Editing a minibinder against a MerR family protein

The target is a MerR HTH family regulatory protein from Halobacteriovorax, or possibly one domain of it.

Target sequence: MKIGELSKKTGVAASAIRYYEKMELLVPRRGDNGYRDYPIEAVELLNLISLAKDLGLSLNEIKTVAKVLATNNPNGKLRKQLEDKMLELDNQIKVIRKFQKNIRNLLDSNCPL

Starting binder: MDLFEELFDKLIERLPGRHARQLRRAERRYRRLFRRPDRDPEDREADRRYLALMGAIAFLILIAVDA

Predicted complex (target, then binder):
């Protein structure tokens, strides 16, 4: 689809779509007539970017992680590397969740601290 | 499917219904793209980049929601 149709489907301004492409957060296809052509996956990718921004994530954070994932082979080696990364981050999340739980328990017990 | 399918399931469980519909659409496109028959090298490379980007963004959203 062309950039105008992509903009309509996503509610994302065409200028923002061009900026995301410049940041390598979109992958255009070569069009038969020299215009940029975007696959249907671009619709869902833009929707995910919008959700991430609503949650306070920056485009630089997205770009950094995407570069790590894109530099890996999509075969079994990439799967293993992604699994290892997920385990590392899951462990960090568990530590933070334990801390939150301890604070919550403290507050529920009516502790003056 | 694998790690990324699990990411979408976890996100859908944690986010409000409006976002769940967005995430289900994204998951369906991810699965179709992952299972798409091989084409010429340019299409395969573009597909690989979209898979990586969708996975990365889903992962970051999960961390942000859990924080």
């Amino acid at each position: 689809m062309k950039i105008g149709e992509l903009s309509k489907k996503t509610g994302v301004a065409a200028s923002a779509i061009r900026y995301y492409e410049k940041m390598e957060l979109l992958v255009p296809r070569r069009g038969d007539n020299g215009y940029r052509d975007y696959p249907i996956e671009a619709v869902e990718l833009l929707n995910l970017i919008s959700l991430a921004k609503d949650l306070g994530l920056s485009l630089n954070e997205i770009k950094t992680v995407a570069k790590v994932l894109a530099t890996n082979n999509p075969n079994g080696k990439l799967r293993k590397q992604l699994e290892d990364k997920m385990l590392e981050l899951d462990n960090q999340i568990k530590v933070i969740r334990k801390f939150q739980k301890n604070i919550r328990n403290l507050l529920d017990s009516n502790c003056p601290l | 499917m694998d790690l990324f399918e699990e990411l979408f399931d976890k996100l859908i469980e944690r986010l409000p219904g409006r976002h769940a519909r967005q995430l289900r659409r994204a998951e369906r496109r991810y699965r179709r793209l992952f299972r798409r028959p091989d084409r010429d090298p340019e299409d395969r490379e573009a597909d690989r980049r979209y898979l990586a980007l969708m996975g990365a963004i889903a992962f970051l959203i999960l961390i942000a929601v859990d924080a």

All structures and binding effects here come from computation, and none has been measured.

The first variant changes the binder's arginine 29 to methionine, methionine 54 to phenylalanine and isoleucine 57 to valine. On the target, Arg29 touches Ile40 and Glu44, Met54 touches Leu48, and Ile57 sits among Leu45, Leu48, Ile49 and Ile62. Is predicted binding strengthened or weakened?

It is strengthened, and this variant becomes the current lead. Met29 adds the target's Glu41, while Phe54 lies against Glu44 and Leu45, which Val57 no longer reaches. The ring may fill space that valine frees, though no single edit can be credited.

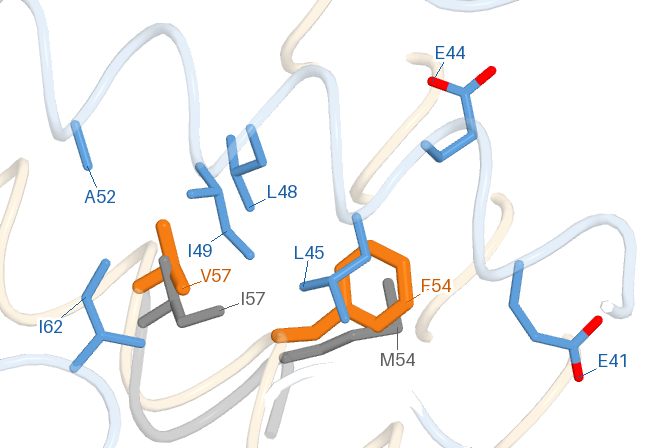
Binder isoleucine 57 to valine and methionine 54 to phenylalanine, with old side chains gray, new ones orange and target residues, including Glu44, Leu45 and Leu48, blue. In every panel, a dashed line is a polar contact in that particular model; the text counts only contacts that most of the models share.

Suppose the binder is said to improve with methionine 29 to arginine, valine 57 to isoleucine and alanine 52 to glutamate. The first two are reversions, and Ala52 rests against the target's Leu69 and Ala70. Agree or disagree?

Disagree; it is predicted to bind worse and is dropped. Ile57 regains the target's Leu45, but Arg29 loses Glu41 and Glu52 loses Leu69. A charge may suit that nonpolar patch poorly, although the reversions could also contribute.

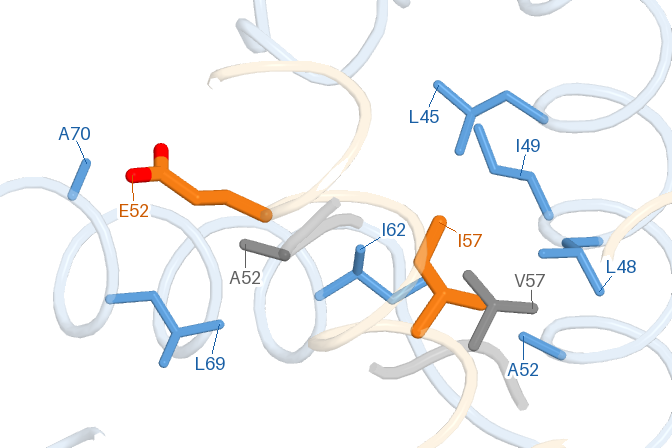
Binder valine 57 to isoleucine and alanine 52 to glutamate, with target Leu45, Leu69 and Ala70.

The binder's Leu7 has no steady contact, and its Ala46 only grazes the target's Val27. Would leucine 7 to isoleucine and alanine 46 to arginine be worth keeping?

Yes, predicted binding improves, and both join the current lead. Ile7 stays clear, while Arg46 lies along the target's Val27 and Arg29, and the binder's Glu42 forms a salt bridge with the target's Arg30. Better coverage of this loop may outweigh bringing two arginines together.

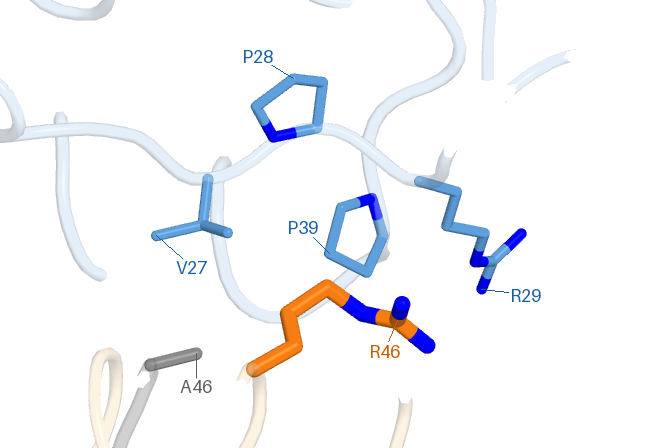
Binder alanine 46 to arginine, with target Val27, Pro28 and Arg29.

The binder's Met29 spans the target's Ile40, Glu41 and Glu44, and its Leu33 also touches Glu41. Are methionine 29 to leucine and leucine 33 to aspartate predicted to strengthen or weaken binding?

They are predicted to weaken it greatly and are rejected. Leu29 keeps only the target's Glu44, Asp33 makes no lasting contact, and the binder's Arg36 loses its salt bridge to Glu41. This acidic patch probably repels aspartate.

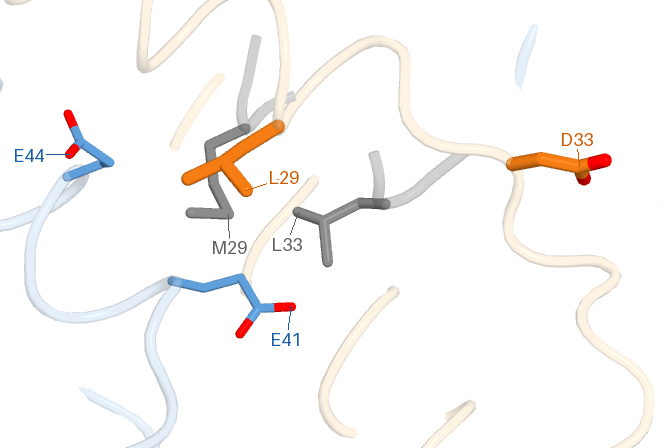
Binder methionine 29 to leucine and leucine 33 to aspartate, with target Glu41 and Glu44.

Someone expects a better binder from methionine 29 to proline, at that same patch, and phenylalanine 59 to glutamine, where the ring just brushes the target's Val65. Do you agree?

Disagree; modelled binding is far worse, so the current lead stands. Pro29 loses the target's Glu44, and Gln59 has no steady partner. Proline lacks the backbone hydrogen a helix needs and may distort the binder's second helix.

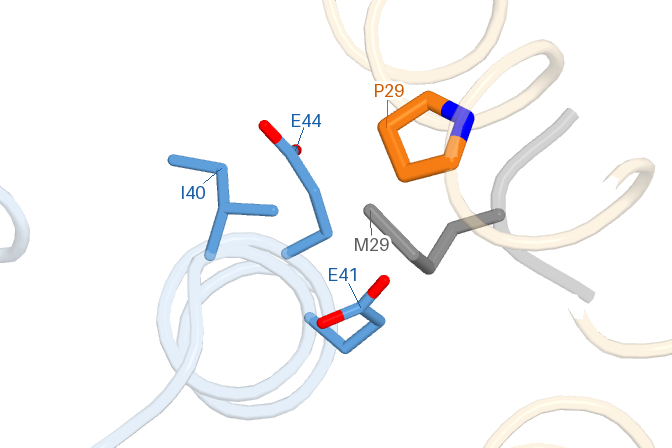
Binder methionine 29 to proline, with target Ile40, Glu41 and Glu44.

Would the binder's phenylalanine 59 to isoleucine be worth adopting alone, replacing that light touch on the target's Val65?

Not especially; predicted binding barely changes, and Phe59 stays. Ile59 reaches the target's Leu69 and Leu82, so additional contacts need not bring a gain.

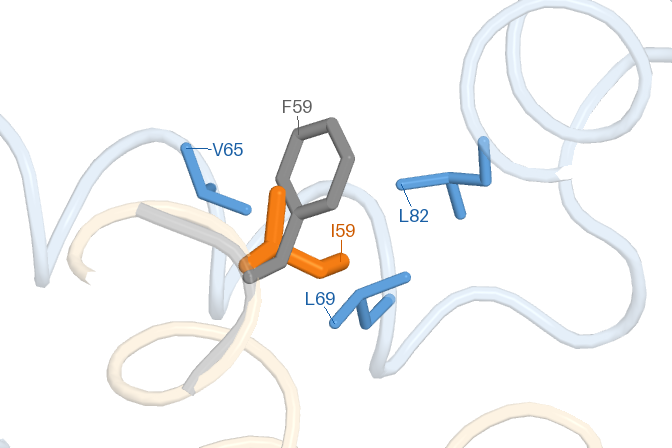
Binder phenylalanine 59 to isoleucine, with target Val65, Leu69 and Leu82.

The binder's Arg36 pairs with the target's Glu41, and its Ile61 nestles against Leu48, Leu51, Ala52 and Leu55. Do arginine 36 to leucine and isoleucine 61 to valine strengthen or weaken predicted binding?

They weaken it, and neither is kept. Leu36 cannot form the salt bridge, and the shorter Val61 loses the target's Leu48 and Leu51. Either loss could matter.

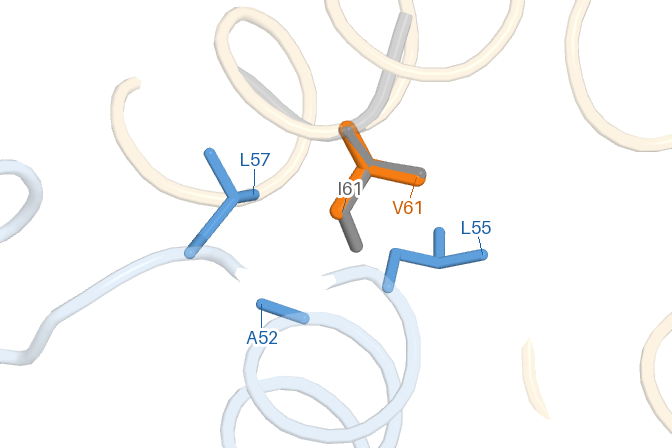
Binder isoleucine 61 to valine, with target Ala52, Leu55 and Leu57.

The binder's Gln22 touches the target's Asn47 and hydrogen-bonds to its backbone. Would you agree that glutamine 22 to isoleucine makes a better binder?

Agree; it is predicted to bind better and becomes the current lead. Ile22 gives up the hydrogen bond but touches the target's Leu48 as well as Asn47. Covering nonpolar surface seems worth more here than a bond that water could also supply.

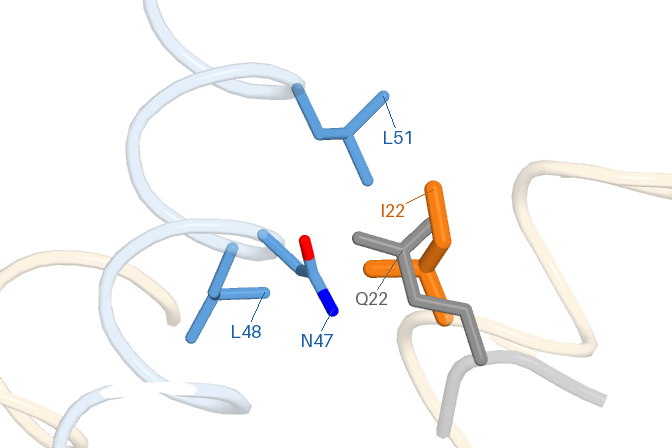
Binder glutamine 22 to isoleucine, with target Asn47, Leu48 and Leu51.

Neither Pro41 nor Asp66 of the binder steadily touches the target. Are proline 41 to glutamate and aspartate 66 to serine worth keeping?

Not especially; computed binding is about level, so both are left out. The binder's Glu41 stays clear and Ser66 only skims the target's Leu89, suggesting that both are peripheral.

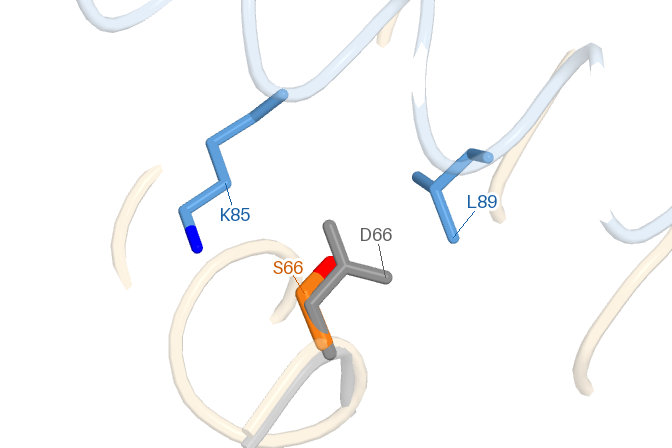
Binder aspartate 66 to serine, with target Lys85 and Leu89.

The binder's Tyr50 hydrogen-bonds to the backbone of the target's Val27 and contacts Val27, Pro39, Glu41, Ala42 and Leu45. Its Phe54 covers the target's Glu44, Leu45 and Leu48. Which way do tyrosine 50 to leucine and phenylalanine 54 to methionine move predicted binding?

They weaken it sharply and are discarded. Leu50 retains only the target's Val27, without the hydrogen bond, and Met54 only Leu48. Removing both rings probably leaves this surface poorly filled.

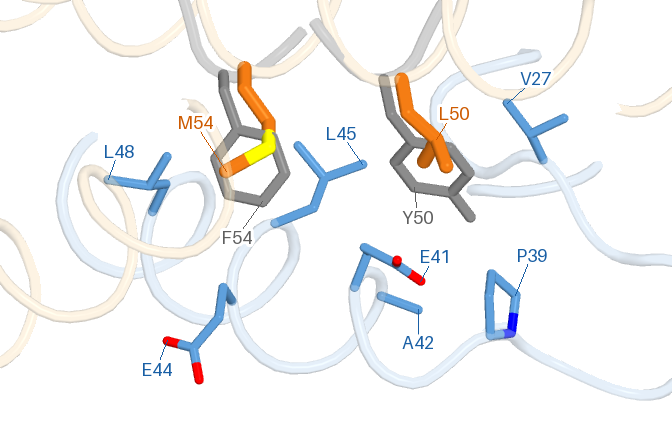
Binder tyrosine 50 to leucine and phenylalanine 54 to methionine, with target Val27, Pro39, Leu45 and Leu48.

Suppose aspartate 66 to serine alone is called an improvement, at a binder position with no steady contact. Agree or disagree?

Disagree; the prediction is about equal, and Asp66 remains. Serine finds no lasting partner either, which likely explains the result.

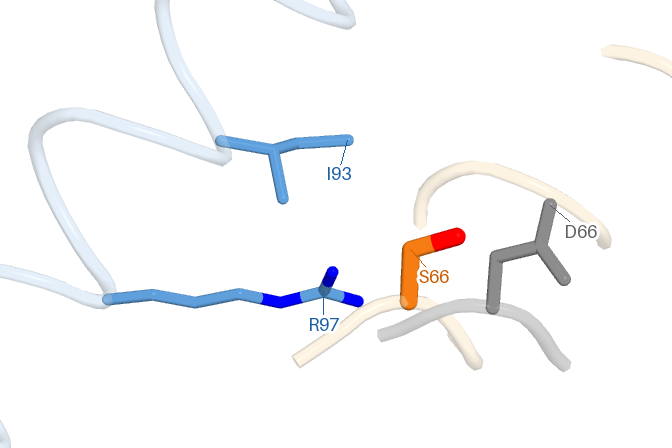
Binder aspartate 66 to serine, with target Ile93 and Arg97.

The binder's Leu23 touches the target's Leu51, Arg49 touches Val27, and Ala56 faces Val65 and Ala66. Would leucine 23 to methionine, arginine 49 to tyrosine and alanine 56 to methionine be worth adopting?

No, predicted binding declines, and the current lead holds. Met23 adds the target's Leu48, Tyr49 hydrogen-bonds to Glu24's backbone, and Met56 trades Ala66 for Leu69 and Leu89. Meanwhile the binder's first helix loses contacts with the target's Leu69 and Arg79, perhaps displaced by the added bulk.

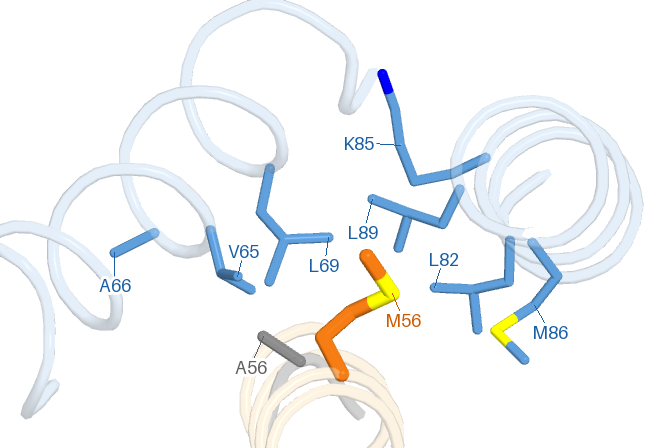
Binder alanine 56 to methionine, with target Val65, Ala66, Leu69 and Leu89.

The binder's Ala52 meets the target's Leu69 and Ala70, and its Leu60 lies among Leu57, Glu61, Ile62 and Val65. Are alanine 52 to phenylalanine and leucine 60 to histidine expected to strengthen or weaken binding?

They are expected to weaken it and are set aside. Phe52 exchanges the target's Leu69 for Leu78, while His60 hydrogen-bonds to Glu61 but loses Val65. Crowding at 52 or polarity in the mostly oily pocket around 60 could be responsible.

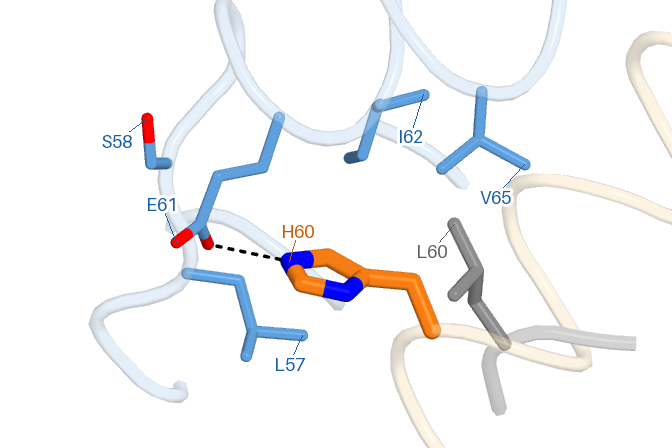
Binder leucine 60 to histidine, with target Leu57, Glu61, Ile62 and Val65.

Consider the binder's alanine 26 to tyrosine, tyrosine 50 to leucine and alanine 67 to glutamine. Ala26 touches the target's Leu48, Tyr50 bonds to Val27's backbone, and Ala67 has no steady contact. Do you agree that this makes a better binder?

Disagree; it is predicted to be far worse and is dropped. The model cannot place it reliably, so contacts offer no explanation, though both variants with Leu50 fare badly.

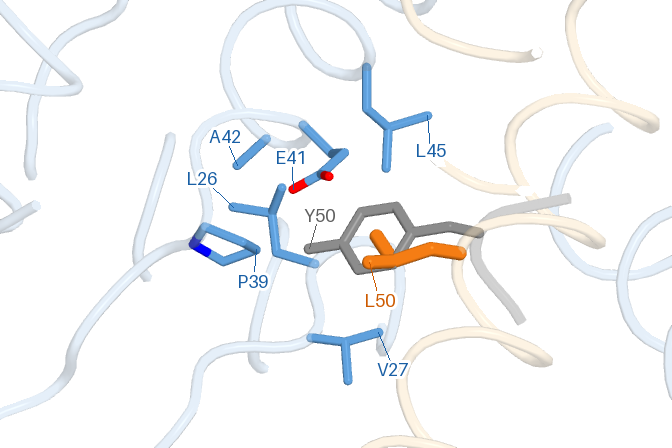
Binder tyrosine 50 to leucine, with target Val27, Pro39 and Leu45.

The binder's Glu42 now lacks a steady partner, Leu53 touches the target's Leu25, Leu45 and Ala66, and Phe54 covers Glu44, Leu45 and Leu48. Are glutamate 42 to arginine, leucine 53 to phenylalanine and phenylalanine 54 to serine worth keeping?

No, predicted binding falls steeply, and none is kept. Arg42 stays clear and Phe53 adds the target's Glu24 and Ala70, but Ser54 hardly reaches Leu45 or Leu48. A larger neighbour apparently cannot replace the ring at 54.

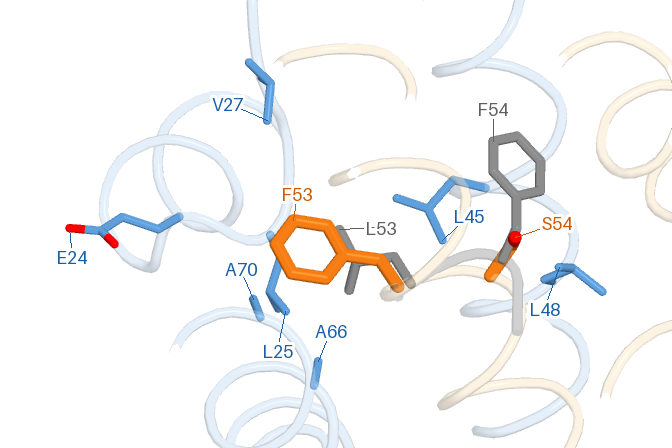
Binder leucine 53 to phenylalanine and phenylalanine 54 to serine, with target Leu25, Leu45, Leu48 and Ala66.

The binder's Leu23 touches the target's Leu51, while its Leu53 and Phe54 share Leu45. Do leucine 23 to tyrosine, leucine 53 to valine and phenylalanine 54 to glutamine strengthen or weaken predicted binding?

They weaken it greatly and are rejected. No dependable binding arrangement emerges, so the cause is uncertain, but smaller or polar side chains may cover the target's leucines poorly.

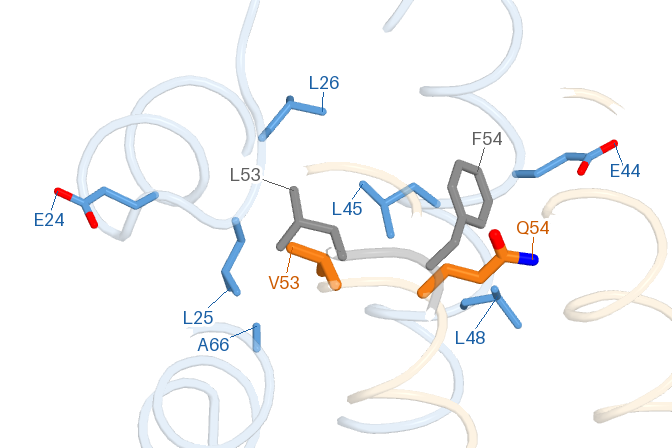
Binder leucine 53 to valine and phenylalanine 54 to glutamine, with target Leu25, Leu45 and Leu48.

The binder's Glu6 and Arg25 form salt bridges with the target's Arg79 and Glu44, respectively, and its Ile61 touches Leu48, Leu51, Ala52 and Leu55. Would you agree that glutamate 6 to tyrosine, arginine 25 to lysine and isoleucine 61 to valine improve it?

Disagree; predicted binding is about equal, so the current lead stays. Both bridges vanish, though Lys25 still touches the target's Glu44, and Val61 loses Leu48. Valine seems tolerable here, hinting that losing the binder's Arg36 caused the earlier decline.

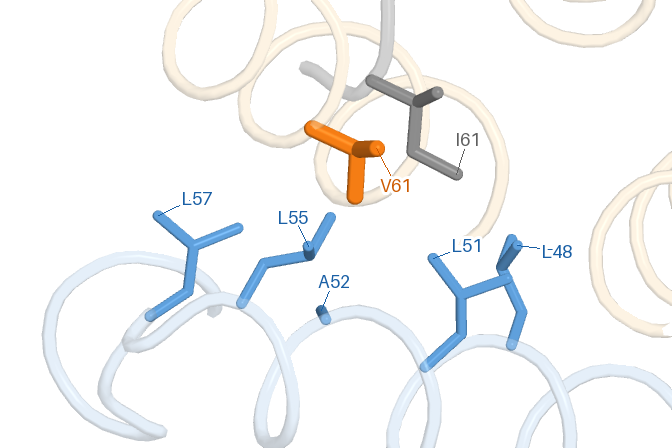
Binder isoleucine 61 to valine, with target Leu48, Leu51, Ala52 and Leu55.

The best design overall carries Ile7, Ile22, Met29, Arg46, Phe54 and Val57. It is predicted to bind far better than the starting binder, with a confidently modelled interface.

Final binder: MDLFEEIFDKLIERLPGRHARILRRAERMYRRLFRRPDRDPEDRERDRRYLALFGAVAFLILIAVDA

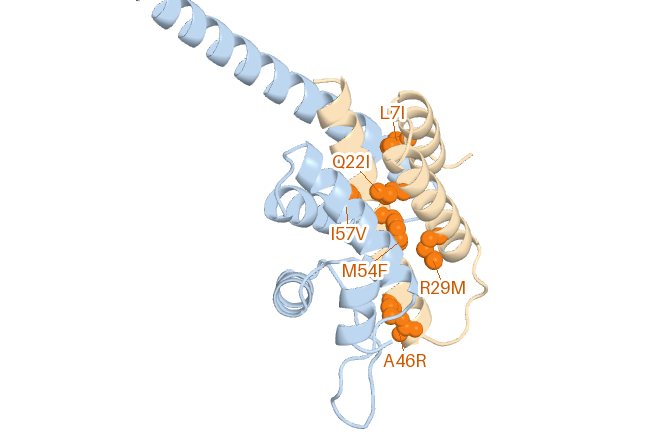
The final complex, with the target pale blue, the binder pale orange and side chains that differ from the start as orange spheres.

The predictions favor a binder that closely covers this target's nonpolar helical surface. The binder's third helix carries most of the interface: tyrosine at 50 to reach the target's Val27 backbone, phenylalanine at 54 over Leu45 and Leu48, and aliphatic side chains at 53, 57, 60 and 61. Alanine suits binder positions 52 and 56. Isoleucine at 22 is the one gain isolated to a single edit. Methionine at 29, leucine at 33 and arginine at 36 suit the edge around the target's Glu41, and arginine at 46 appears useful along its Val27 loop. Binder positions 41 and 66 seem tolerant.

The predictions disfavor variants that remove the rings at binder positions 50 or 54, enlarge 52 or 56, make 60 polar, put proline at 29 or place an acid beside the target's Glu41. These warnings come from combined edits, so each one is an inference.